# A minibinder against a DUF370 protein

The starting design is a helical, 94-residue minibinder that rests its first helix and a loop against a DUF370 domain-containing protein from Eubacteriales.

Target: MYIHLGSDITILRSSVVAVINLEAEPPSGKTVTGFLKNEDEIGRLQYTSEELPKSVVITDEGTYVTSLSAQILHKRLLSKELH

Starting design: MSRLERIRERLRNLFLSILAGLREEFPDYSAEEILREMARALRHIPFVPGEGEEGEELRRRIRRFIDILAAADPEDLEALERAFEEAVEALAAQ

Backbone model:
Amino acid sequence: MYIHLGSDITILRSSVVAVINLEAEPPSGKTVTGFLKNEDEIGRLQYTSEELPKSVVITDEGTYVTSLSAQILHKRLLSKELH
Amino acid sequence: MSRLERIRERLRNLFLSILAGLREEFPDYSAEEILREMARALRHIPFVPGEGEEGEELRRRIRRFIDILAAADPEDLEALERAFEEAVEALAAQ
């Protein structure tokens, strides 16, 4: 089971650990900035789109910044599409 | 490195980064105020730790960790670190 995050980037649904909502009100926005900076410095951060970032997808191997809303991604992660 | 060990490392790094960011942004906050802010931030993150009983157990442990943070004694930051490590270690157990 795979999930499209944008562009040609597709990940295993089972690899996802957390989805962070970048559209949430403070303080969550401040709590994510340092994490993303560290991920970028060590080469684990990717952007899946040139559009305005709306969510961060943390996986067991890397982190993706997407233009998909956290709500949409959450629904996709709980879906049983194969049935 | 196993998948569960990778998840443990990712969660540890995420939580430590959130804590560091709060301490940097609010340098005049007490330990109690920082713990309350961390608990608030973590409650706004929808963790999606996989399907089935393994995923539900991780969710329960993350929730317990957040509850411990919200109730933590400011002089007991070691308890905070212990709760964090316990939650992550239990998911990585093989």
């Amino acid at each position: 089971m795979y999930i499209h995050l944008g562009s040609d980037i597709t990940i295993l649904r089972s690899s996802v650990v957390a989805v962070i909502n970048l559209e949430a009100e403070p303080p969550s926005g401040k709590t994510v900035t340092g994490f993303l900076k560290n991920e970028d410095e060590i080469g684990r951060l990717q952007y899946t789109s040139e559009e305005l970032p709306k969510s961060v997808v943390i996986t067991d191997e890397g982190t993706y910044v997407t233009s998909l809303s956290a709500q949409i991604l959450h629904k996709r992660l709980l879906s049983k599409e194969l049935h | 490195m196993s998948r569960l060990e990778r998840i443990r490392e990712r969660l540890r790094n995420l939580f430590l980064s959130i804590l560091a960011g709060l301490r940097e942004e609010f340098p005049d906050y007490s330990a109690e105020e920082i713990l309350r802010e961390m608990a608030r931030a973590l409650r706004h993150i929808p963790f999606v730790p996989g399907e089935g009983e393994e995923g539900e157990e991780l969710r329960r442990r993350i929730r317990r960790f957040i509850d411990i943070l919200a109730a933590a004694d400011p002089e007991d930051l070691e308890a905070l670190e212990r709760a964090f490590e316990e939650a992550v270690e239990a998911l990585a157990a093989q």

Along binder helix 1, R3, R6 and R10 face the target's acidic D60, E61 and E39, while I7, L11 and L14 cover a nonpolar patch formed by target V17, I20, F35 and I58. The binder loop beginning at I45 runs beside the target strand carrying V19. All structures and binding changes here are predictions, not measurements.

Each mutant is compared with the incumbent, the best design so far. Residues belong to the binder unless marked as the target's.

## Helix 1 and the loop

What does H44→Y + P46→I + F47→L do? Predicted binding stays about level, so the starting design remains. Y44 gains hydrogen bonds to the backbone of target N21 and E25, and I46 reaches target H74, but L47 largely gives up phenylalanine's contact with target A18. Gains and losses may cancel.

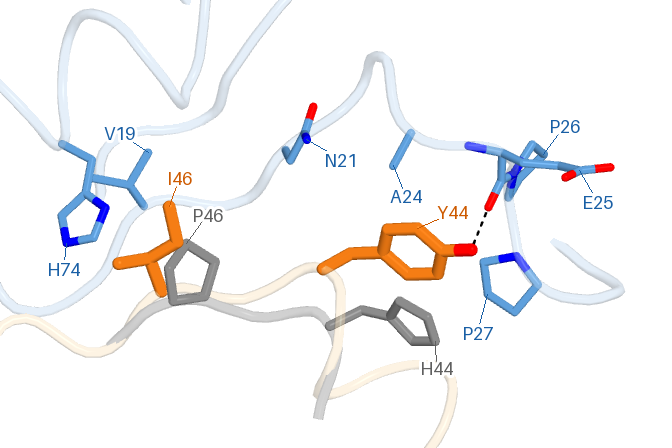
H44→Y + P46→I near target V19, N21, E25 and H74, with old side chains gray, new ones orange and target residues blue. Throughout, dashed lines are the polar contacts of just the one model drawn; some don't hold up in repeat predictions, and the text doesn't count them.

How does R10→D fare? It is predicted to destabilize the complex greatly, and no reliable bound arrangement emerges. R10 forms a salt bridge with target E39 and hydrogen bonds to target T63 and the backbone of target T59 and G62. Short, negative aspartate probably cannot replace this network and may be repelled by the acidic surroundings.

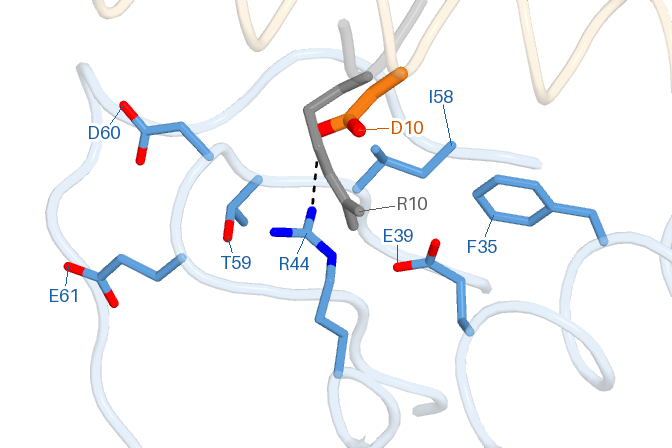
R10→D among target E39, R44, T59 and D60.

What about F47→E + V48→P + R60→A? This mutant is predicted to bind far more weakly, and its placement is uncertain. F47 and V48 originally lie against target A18 and L77, while R60 has no lasting partner. Charge beside nonpolar surface, or proline's constraint on the loop, could be responsible.

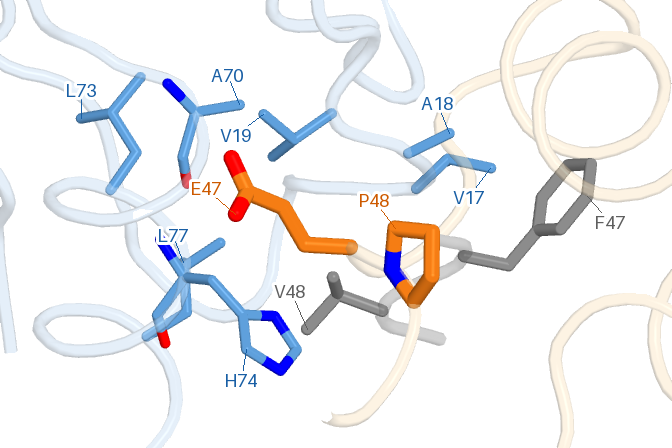
F47→E + V48→P overlaid on the earlier pose, near target V17, A18 and L77.

Does R3→Y + R10→N + V48→W change the picture? Predicted binding weakens sharply, and the model cannot settle on a pose. Two arginines that pair with target D60 and E39 disappear as the loop gains bulk. Lost charge pairing is a plausible cause, though the mutations cannot be separated.

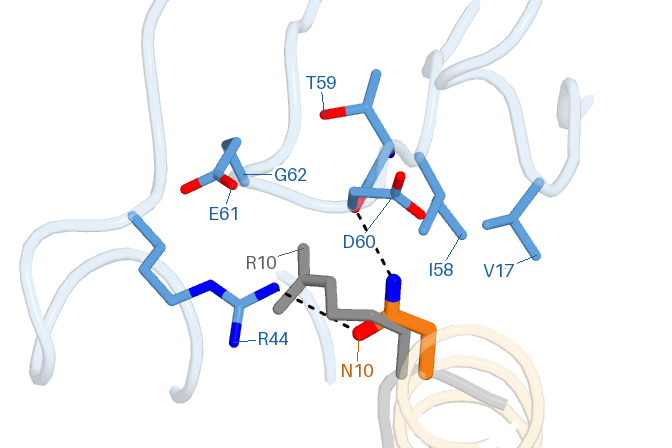
R10→N beside target T59, D60 and G62.

What follows from E51→D? The complex is predicted to be about as stable, and the mutation is not kept. The shorter acid loses the salt bridge to target R13, and I18 slips off target T31, suggesting that neither contact is essential.

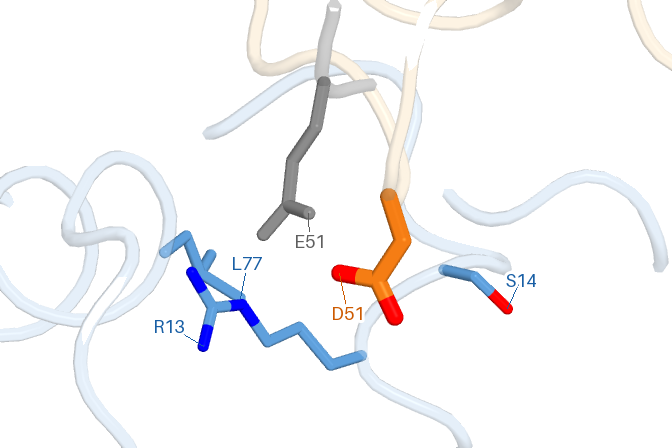
E51→D near target R13, S14 and L77.

How does L11→F + L14→H + E25→P compare? It is predicted to destabilize the complex severely, leaving no trustworthy geometry. The leucines originally cover target V17, I20, F35 and I58, and E25 touches target K30. Phenylalanine may crowd the patch, histidine brings polarity into it, and proline can disrupt the helix.

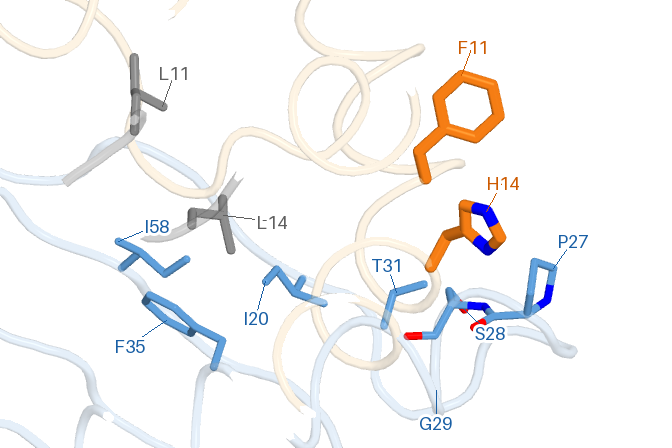
L11→F + L14→H overlaid on the earlier pose, near target I20, F35 and I58.

And R10→Y + I18→Y + I45→L? Weaker binding is predicted, with no dependable view of the new contacts. Tyrosine cannot reproduce arginine's salt bridge with target E39. The other mutations alter side chains that meet target T31 and I20, and may also contribute.

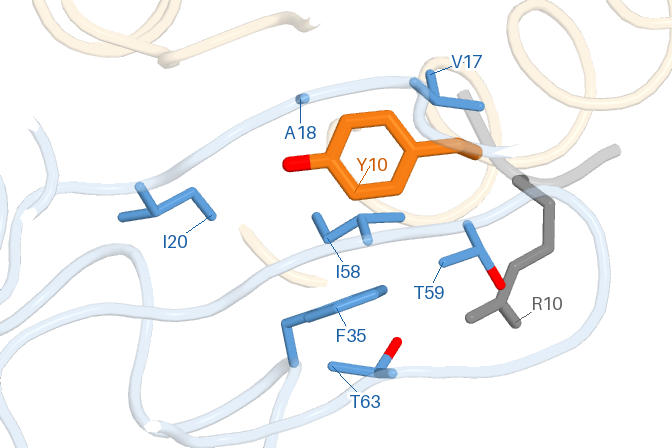
R10→Y overlaid on the earlier pose, near target F35, T59 and T63.

What happens with R3→K + R10→A + L14→I? The mutant is predicted to bind much more weakly and cannot be placed reliably. Lysine preserves charge and isoleucine stays nonpolar, whereas alanine removes the whole R10 side-chain network. That makes position 10 a likely contributor, without clearing the others.

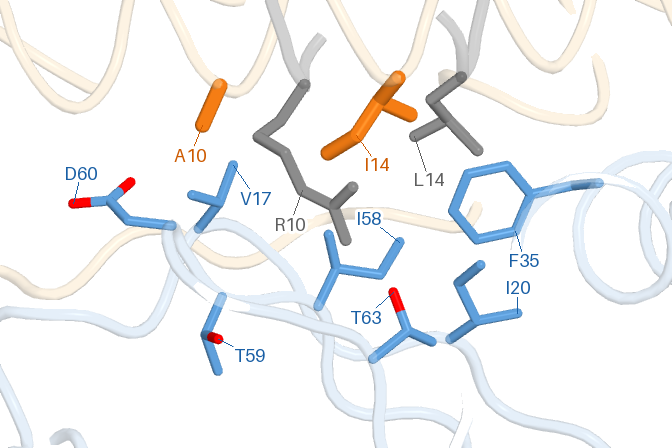
R10→A + L14→I near target I20, F35, I58 and D60.

## Around target H74 and F35

What does P46→I do alone? It is predicted to stabilize the complex, and this mutant becomes the incumbent. The backbone hydrogen bond to target V19 persists while the side chain reaches target A70 and H74, probably covering more surface than proline can. Nearby, V48 shifts from target L77 to target V17. The earlier companions, H44→Y + F47→L, apparently masked this benefit.

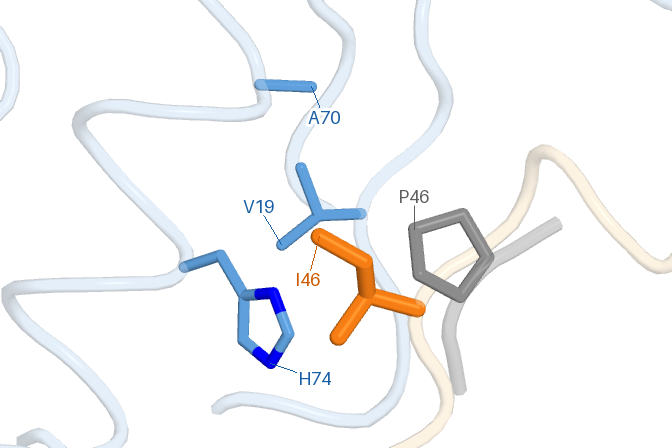
P46→I beside target V19, A70 and H74.

Does S17→R make a difference? Predicted binding is essentially unchanged, so serine stays. Serine touches target F35, and arginine extends to target G34 and N38 as well. The added contact may only repay the cost of restraining a long, charged side chain.

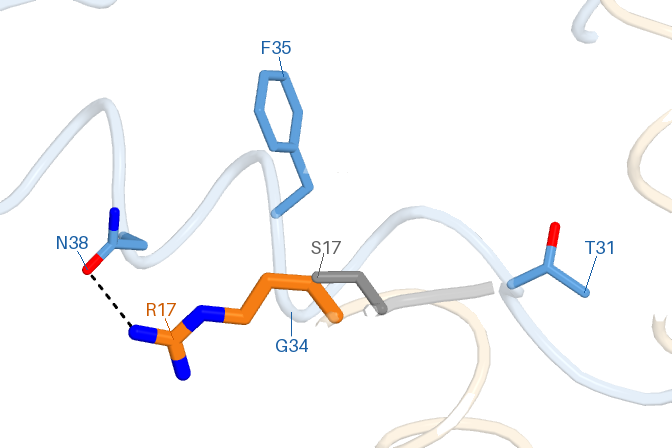
S17→R beside target G34, F35 and N38.

Where does R3→Y + I18→N + I46→M lead? A large destabilization is predicted. Y3 loses the salt bridge to target D60 and the hydrogen bond to target S14, while R6 loses its pairing with target E61. N18 gains a hydrogen bond to target T31, and M46 still meets target V19 and H74, so the lost salt bridges are the most visible explanation.

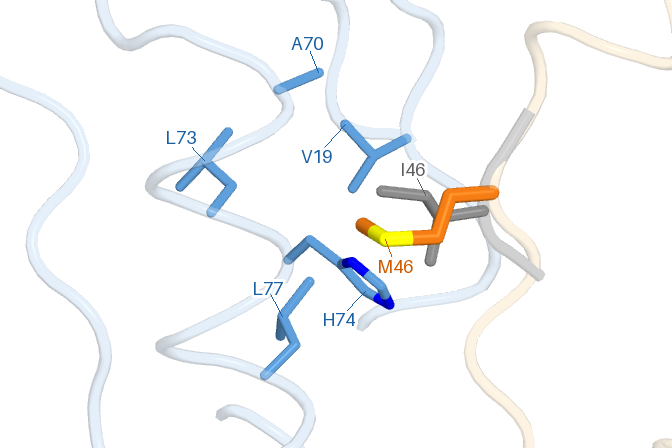
I46→M near target V19, A70 and H74.

What comes of L14→V + S17→H + V48→A? This mutant is predicted to bind more tightly, and all three mutations join I46 in the incumbent. V14 retains contact with target F35 and I58, H17 spreads across target G34, F35 and N38, and A48 keeps a backbone hydrogen bond to target V17. N13 and I18 gain contact with target F35 and V32, respectively, though I7 leaves target V17. Helix 1 may sit better against the target helix, but no single mutation can take the credit.

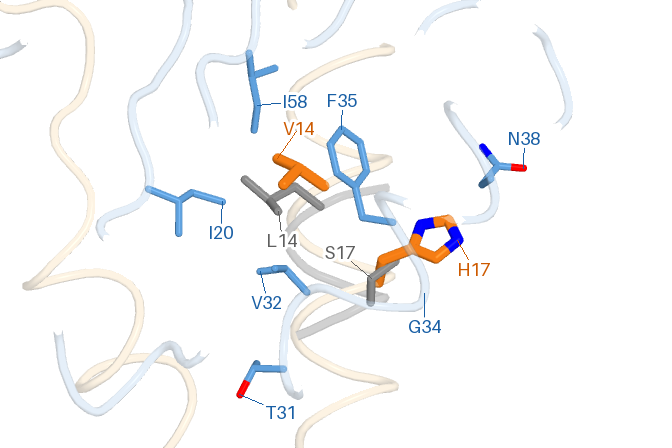
L14→V + S17→H near target G34, F35, N38 and I58.

## Helix 2 and the middle of helix 1

How does A41→D + R43→S + H44→N perform? It is predicted to destabilize the complex. Positions 41 and 44 both lose contact with target P26, while position 43 has no steady partner before or after. V14 also leaves target I58 and I18 leaves target V32, suggesting that the disturbance spreads to helix 1.

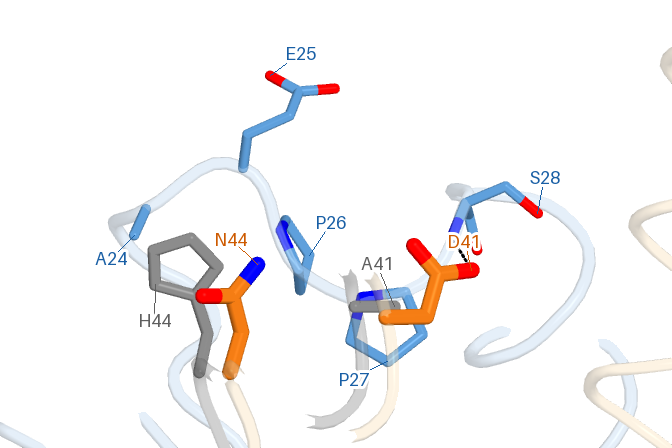
A41→D + H44→N near target E25, P26 and P27.

What is the effect of V14→I + H17→L + E51→D? Much weaker binding is predicted. I14 keeps valine's partners, L17 loses target G34, and D51 trades contact with target K80 for a salt bridge to target R13. Farther away, R3 loses its salt bridge to target D60 and R10 draws back from target R44 and G62, perhaps because the helix shifts.

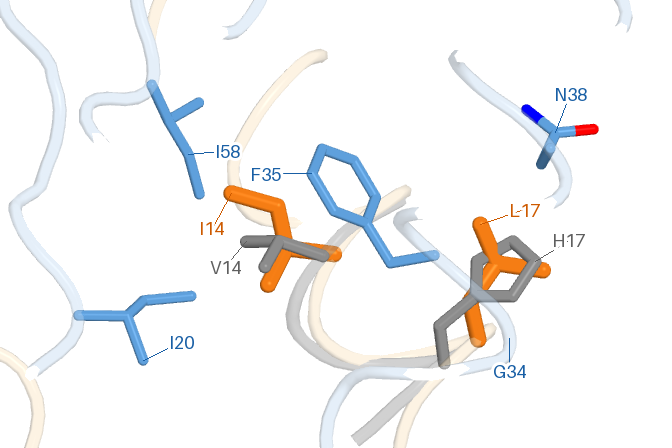
V14→I + H17→L near target G34, F35, N38 and I58.

What about V14→I + H44→L + I46→V? The combination is predicted to destabilize the complex greatly. L44 loses target P26, and the smaller V46 keeps its backbone hydrogen bond but no longer nestles against target V19 and A70. R10 again loses contact with target R44 and G62, hinting that the shared I14 alters how helix 1 sits.

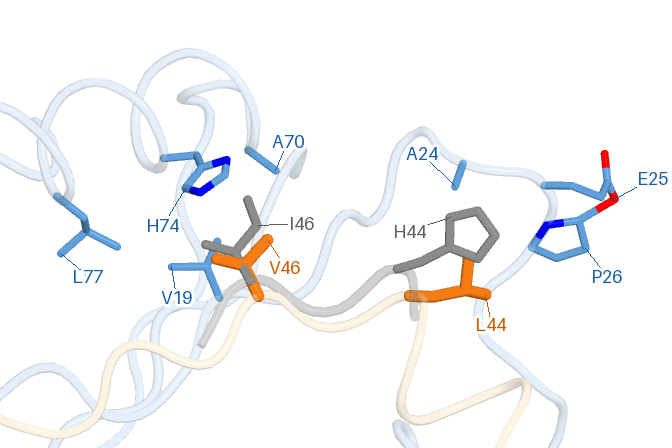
H44→L + I46→V near target V19, P26, A70 and H74.

How does V14→L + A41→R + H44→N turn out? Tighter binding is predicted, making this mutant the incumbent. L14 meets target F35 and I58 just as valine does, R41 only grazes target P26 and T31, and N44 has no steady partner. The contacts do not explain the gain. Leucine may fill the patch more fully, but that effect is not isolated.

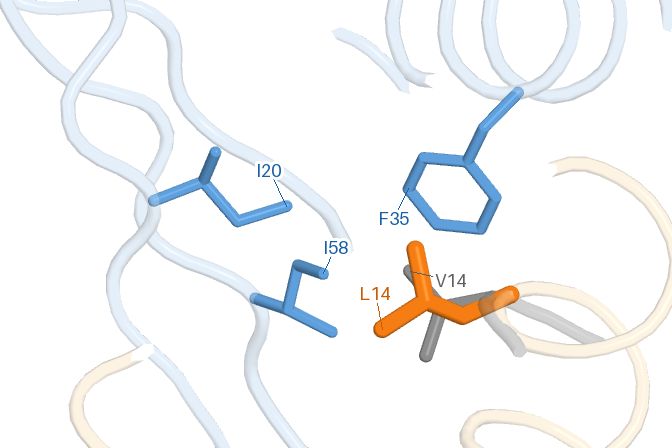
V14→L beside target I20, F35 and I58.

## The whole interface

The best design carries S17→H + A41→R + H44→N + P46→I + V48→A, with leucine restored at position 14. It is predicted to bind far more tightly than the starting design, through a confidently modelled interface.

Final design: MSRLERIRERLRNLFLHILAGLREEFPDYSAEEILREMARRLRNIIFAPGEGEEGEELRRRIRRFIDILAAADPEDLEALERAFEEAVEALAAQ

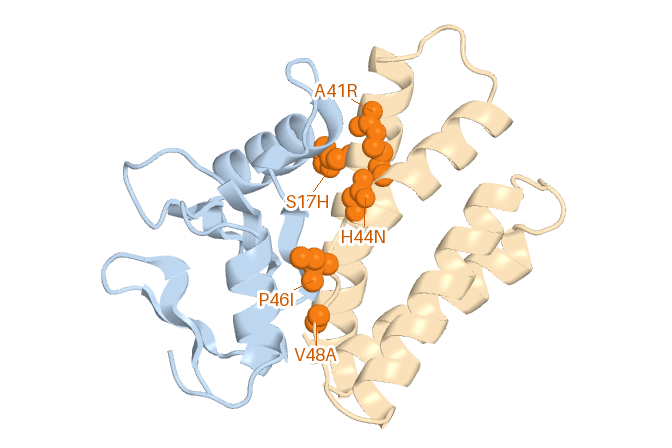
The final complex, with the target pale blue, the binder pale orange and side chains that differ from the start as orange spheres.

The predictions favor arginines at binder positions 3, 6 and 10, facing target D60, E61 and E39. The evidence is strongest for R10, since every mutant replacing it fares worse. They also favor nonpolar side chains at 7, 11 and 14 over target V17, F35 and I58. Leucine and valine at 14 both occur in improved designs, whereas isoleucine appears only in much poorer combinations. Histidine fits at 17, though its own contribution is unresolved.

In the loop, the predictions favor backbone pairing with target V17 and V19, and isoleucine at 46 reaching target A70 and H74, the only gain traced to a single mutation. Alanine suffices at 48. They argue against stripping the arginines and, more tentatively because those mutations came in groups, against shrinking I46, placing acids at 41 or 47, making position 14 polar, or introducing proline at 25 or 48.